# Antibody Fv variants against a phage tail assembly chaperone

Target, a phage tail assembly chaperone: MKDLLNTSAALDDLLMDEDVLTNGRWIRPDPDRDLRILTKPLGDDYTDMQARLQRKAAQGFGGDTSRLPAAQKRQINAKCLIKHALVNVENCVIGGQELDFDAFCALIQEPRGQKLLGLAFIAANMATDADADELKEAEGN

Starting Fv, heavy and light variable domains: VH: QVQLVQSGAEVKKPGASVKVSCKAFGYTFTNFRIHWVRQAPGQGLEWVGWITPESGNTNYAQKFQGRVTMTRDTSISTAYMELSRLRSDDTAVYYCARFGGRETNFYIWGQGTMVTVSS VL: DIQMTQSPSSVSASVGDRVTIACRASESIGKFLNWYQQRPGKAPQLLIYAASKLQSGVPSRFSGSGSGTDFTLTINSLQPEDFATYYCQQSLSARKTFGGGTKLEIK

The site includes the target's strand residues Trp26, Arg36, Leu38, Val87, Asn88 and Glu90, along with Asn23 in a helix. It extends over an acidic loop, Gln97 to Asp100, and the helix that follows.

Numbering is sequential along each chain and follows no antibody scheme. All structures and binding effects described here are computed predictions, not measurements. Each mutant is built on and compared with the parent sequence, meaning the best design up to that point.

## 1. Heavy F32R

What heavy F32R does to predicted binding is weaken it severely. Heavy Phe32, in CDR-H1, rests against target Val87 and Asn88, whereas the arginine mutant cannot be placed reliably. A flexible, charged side chain is probably a poor substitute for a ring beside the nonpolar valine.

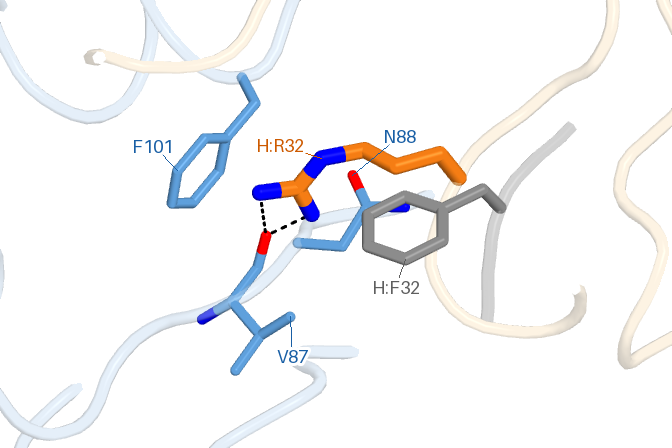
Heavy F32R, with the old side chain in gray, the new one in orange, and target Val87, Asn88 and Phe101 in blue. These views use one predicted model apiece and draw its polar contacts as dashes; the description keeps to bonds found in a majority of the models.

## 2. Heavy N31D/light S93A

The mutant modeled here is heavy N31D/light S93A, and it appears to leave binding about the same. In CDR-H1, heavy Asn31 hydrogen-bonds to the backbone of target Asn23. Aspartate bonds to target Trp26 instead, while keeping the contacts with Leu38 and Asn88. In CDR-L3, light Ala93 gives up the serine's hydrogen bond to target Gln97. The new bond may offset these losses, and neither edit is kept.

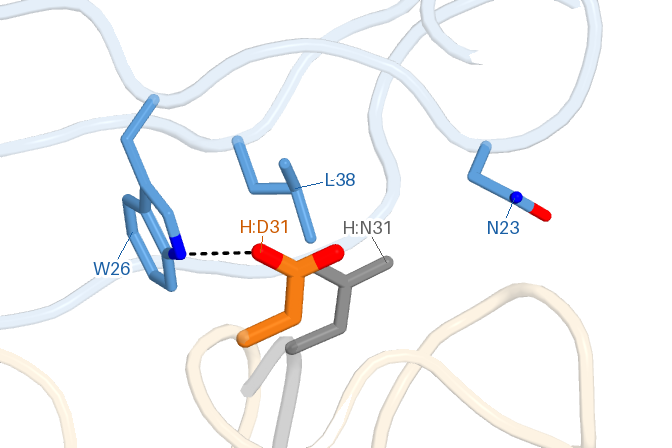
Heavy N31D beside target Asn23, Trp26 and Leu38.

## 3. Heavy N31D

For heavy N31D alone, the predicted outcome is a loss of affinity. Heavy Asp31 still touches target Leu38 and bonds through its backbone to Asn88, but this time no bond to Trp26 replaces the one to Asn23. Asparagine can donate a hydrogen bond to a backbone carbonyl and aspartate cannot, which may account for the loss. The contacts do not show why the aspartate behaves differently alongside light S93A.

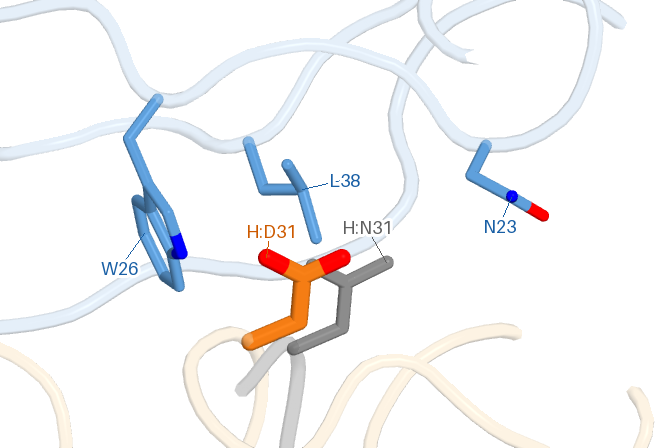
Heavy N31D as a single edit, with target Asn23, Trp26 and Leu38.

## 4. Light F32M/A94P

Light F32M/A94P pushes predicted binding sharply downward. Light Phe32, in CDR-L1, lies across target Asp102, Ala103 and Ala106, and light Ala94 pairs backbone to backbone with target Glu98. The mutant has no dependable bound structure. Methionine lacks the flat ring, while proline restricts the backbone and removes its amide hydrogen, so either edit or both could be responsible.

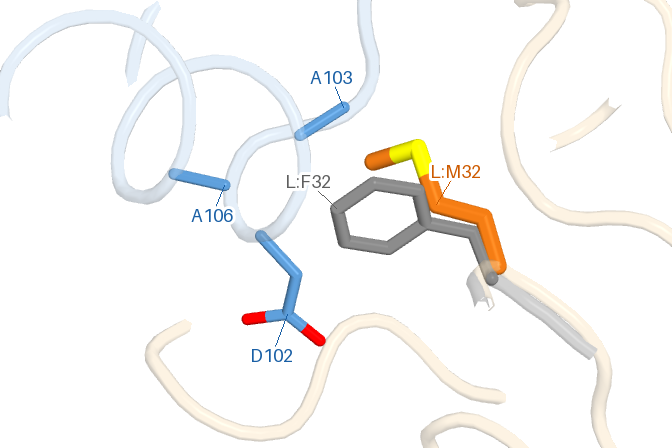
Light F32M, overlaid on the parent's pose, with target Asp102, Ala103 and Ala106.

## 5. Heavy R33S/light K96V

Against the parent sequence, heavy R33S/light K96V is expected to lose heavily on binding. Heavy Arg33 leans on target Glu90 and forms a salt bridge with Glu98, while light Lys96 forms one with target Asp100. With both replaced, the Fv's position becomes uncertain. This acidic surface likely needs positive partners, though the cost cannot be divided between the edits.

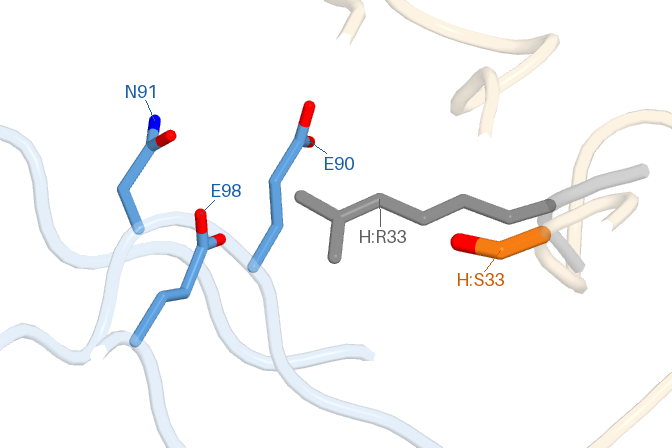
Heavy R33S near target Glu90, Asn91 and Glu98.

## 6. Heavy R102Y

The heavy R102Y mutant is computed to be a weaker binder than the parent sequence. Heavy Arg102, in CDR-H3, hydrogen-bonds to the backbone of target Leu86, although it sits near the positive charge of target Lys40. Tyrosine removes that repulsion and settles against target Ile82, Phe101, Asp102 and Cys105, but loses the hydrogen bond. The added packing apparently does not make up for the arginine's polar interactions.

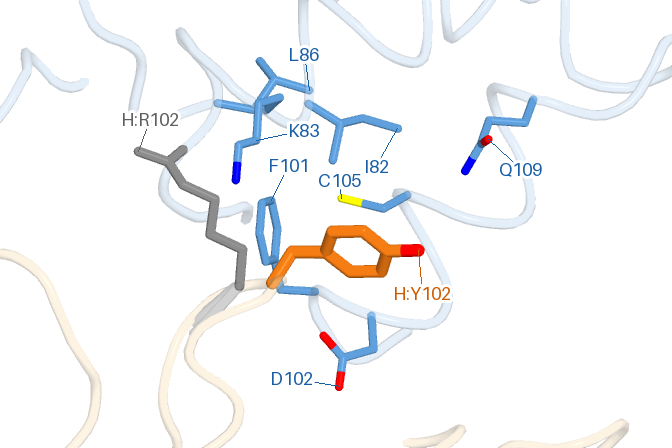
Heavy R102Y among target residues including Ile82, Leu86, Phe101, Asp102 and Cys105.

## 7. Light A94T

What light A94T does to modeled binding is strengthen it. Light Thr94, in CDR-L3, retains the alanine's backbone bond and packing with target Glu98. It adds another hydrogen bond to Glu98 and reaches target Asp100, so a small hydroxyl side chain seems well suited to this acidic loop.

Elsewhere, heavy Glu54 comes against target Trp26, and heavy Arg102 loses both its bond to target Leu86 and its proximity to Lys40. This mutant becomes the parent sequence.

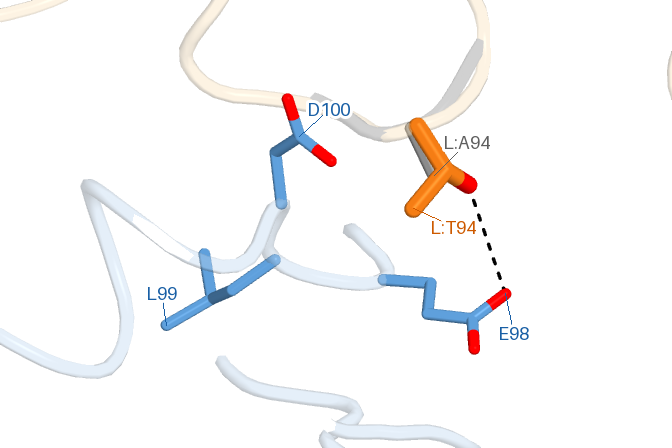
Light A94T alongside target Glu98, Leu99 and Asp100.

## 8. Light T94I

The edit modeled in this case is light T94I, and it appears to impair binding. Isoleucine preserves the backbone bond to target Glu98 and the packing against Glu98 and Asp100, but its side chain cannot hydrogen-bond. Since alanine and isoleucine both trail threonine, the hydroxyl probably matters more than bulk. Light Thr94 stays.

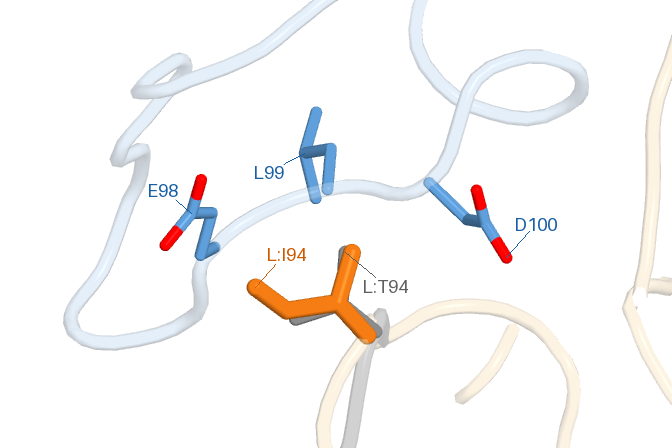
Light T94I alongside target Glu98, Leu99 and Asp100.

## 9. Heavy E54Y/light S93H

For heavy E54Y/light S93H, the prediction is a gain of affinity. Heavy Glu54, in CDR-H2, touches target Trp26 and forms a salt bridge with Arg36, but lies close to the negative charge of target Glu90. Tyrosine fits against target Trp26, Arg36 and Leu135 and hydrogen-bonds to the Leu135 backbone. Light His93 trades the serine's hydrogen bond to target Gln97 for packing against it. Heavy Arg102 also regains its bond to target Leu86, back near Lys40.

Aromatic packing and relief of repulsion plausibly outweigh the lost salt bridge, but neither edit is tested alone. Both pass into the parent sequence.

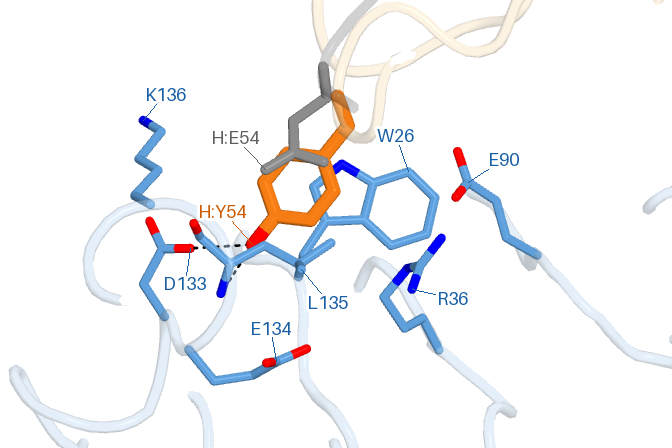
Heavy E54Y with target residues including Trp26, Arg36, Glu90 and Leu135.

## 10. Light F32D

Light F32D pushes computed binding far downward. The ring that covers target Asp102, Ala103 and Ala106 is gone, and no trustworthy binding geometry emerges. Aspartate offers little to the alanines and would likely be repelled by Asp102. As a single edit, it indicates that light Phe32 matters in itself.

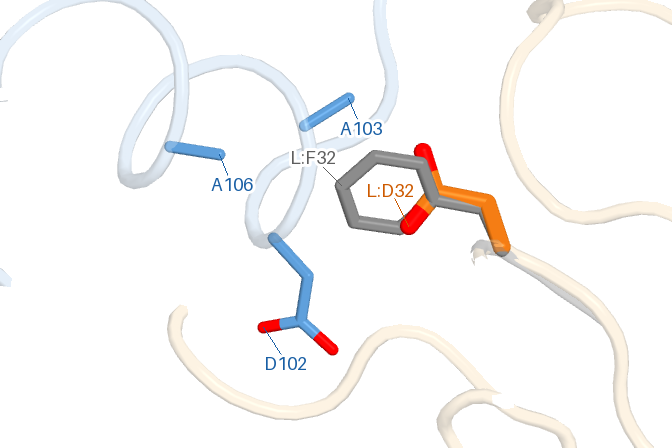
Light F32D, overlaid on the parent's pose, with target Asp102, Ala103 and Ala106.

## 11. Heavy T28N/light L92G

Against the parent sequence, heavy T28N/light L92G loses on predicted binding by a wide margin. Heavy Thr28 hydrogen-bonds to target Asn23, whereas asparagine only grazes target Asp19. Light Leu92 sits against target Leu99 and pairs with the backbone of Asp100, and glycine holds neither contact. Its flexibility may loosen CDR-L3, although the heavy edit could share the blame.

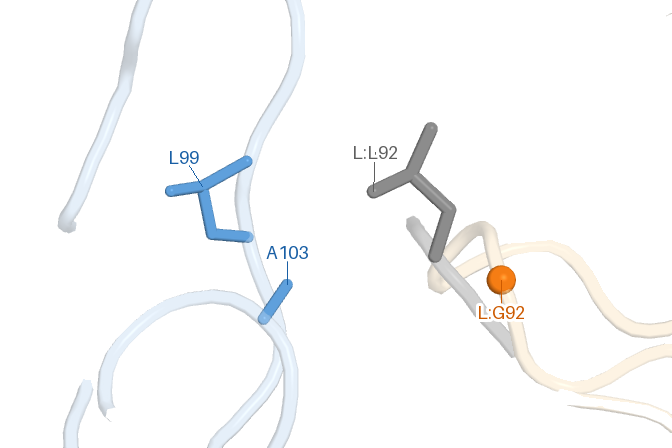
Light L92G near target Leu99 and Ala103.

## 12. Heavy T52S

The heavy T52S mutant is predicted to be a stronger binder than the parent sequence. Heavy Thr52, in CDR-H2, hydrogen-bonds to target Glu90 in the starting design but merely rests against it in the current parent. Serine restores the bond, perhaps because its hydroxyl orients more freely without the neighboring methyl group.

Heavy Arg33 also gains packing and a salt bridge with target Glu90, and heavy Thr28 gains packing against target Asn23. The edit is carried forward.

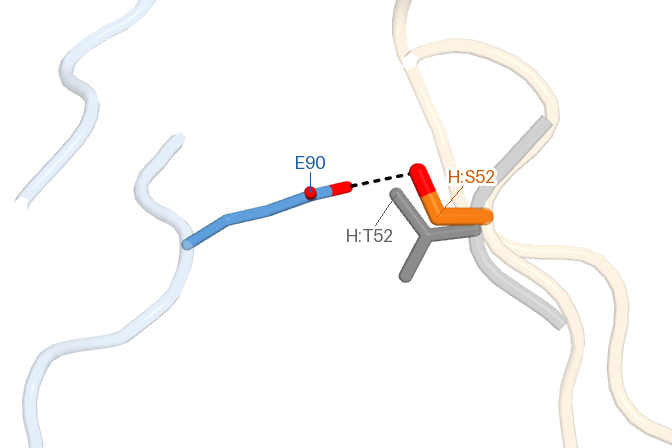
Heavy T52S next to target Glu90.

## 13. Heavy G101K

Heavy G101K is modeled here, and it appears to leave binding essentially unaffected. Heavy Gly101, in CDR-H3, only brushes target Phe101 and Asp102. Lysine extends that faint contact to target Leu86 and Val87 without forming a salt bridge, while light Thr94 loses its packing against target Asp100. The added charge seems to find no useful partner, and the glycine stays.

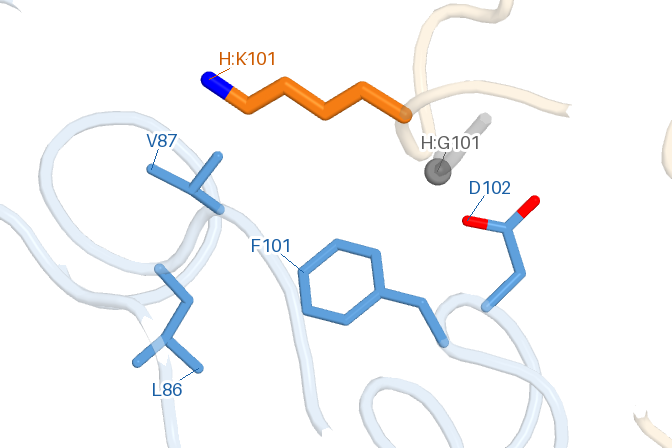
Heavy G101K near target Leu86, Val87, Phe101 and Asp102.

## 14. Light R95T

Basically, light R95T moves predicted binding neither up nor down. Light Arg95, in CDR-L3, makes only glancing contact with target Gln97, and threonine makes no lasting contact at all. Light Leu92 and Thr94 lose their packing against target Leu99 and Asp100, respectively, at no evident cost. The arginine seems peripheral, and the edit is not adopted.

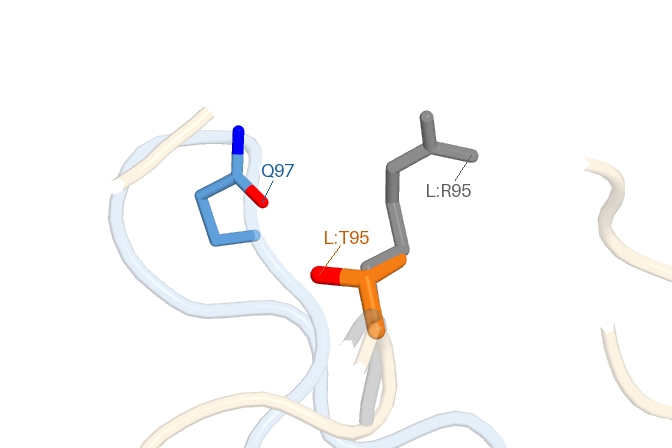
Light R95T near target Gln97.

## The resulting design and what the target wants

Best design overall: VH: QVQLVQSGAEVKKPGASVKVSCKAFGYTFTNFRIHWVRQAPGQGLEWVGWISPYSGNTNYAQKFQGRVTMTRDTSISTAYMELSRLRSDDTAVYYCARFGGRETNFYIWGQGTMVTVSS VL: DIQMTQSPSSVSASVGDRVTIACRASESIGKFLNWYQQRPGKAPQLLIYAASKLQSGVPSRFSGSGSGTDFTLTINSLQPEDFATYYCQQSLHTRKTFGGGTKLEIK

It carries heavy T52S/E54Y and light S93H/A94T, and is predicted to bind far better than the starting Fv. In its confidently modeled interface, heavy Tyr54 lies against target Trp26 and Arg36 and now hydrogen-bonds to Arg36. Heavy Arg102 engages target Ile82 and Asp102.

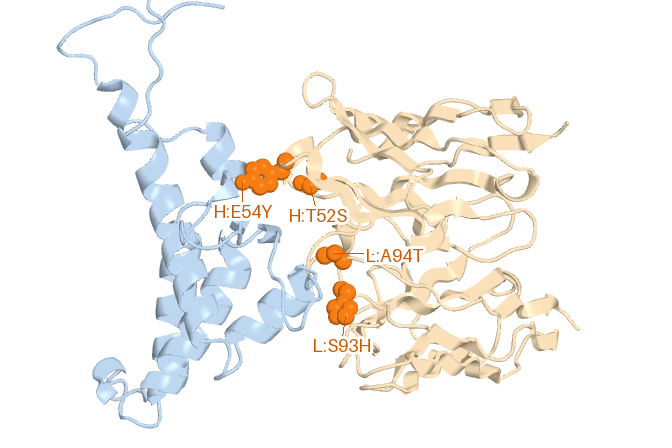
The whole final complex, with the target in pale blue, the binder in pale orange and the side chains that differ from the start as orange spheres.

The predictions favor aromatic rings at heavy Phe32, against target Val87 and Asn88, and at light Phe32, against the helix bearing target Ala103 and Ala106. They favor positive charges at heavy Arg33 and light Lys96, judged as a pair, facing target Glu90, Glu98 and Asp100. Small hydroxyl side chains suit the same glutamates, with heavy Ser52 at Glu90 and light Thr94 at Glu98. Heavy Asn31 and Arg102 are preferred as hydrogen-bond donors to the target backbone.

Heavy Tyr54 and light His93 are supported only together, as are heavy Thr28 and light Leu92. Heavy 101 and light 95 tolerate the edits tried but gain nothing from them.

The predictions argue against putting charges in place of either phenylalanine, stripping out the basic pair, or trading the hydrogen bonds at heavy 102 and light 94 for bulk. Glycine or proline where CDR-L3 pairs with the target backbone also looks risky, although each appears only alongside another edit.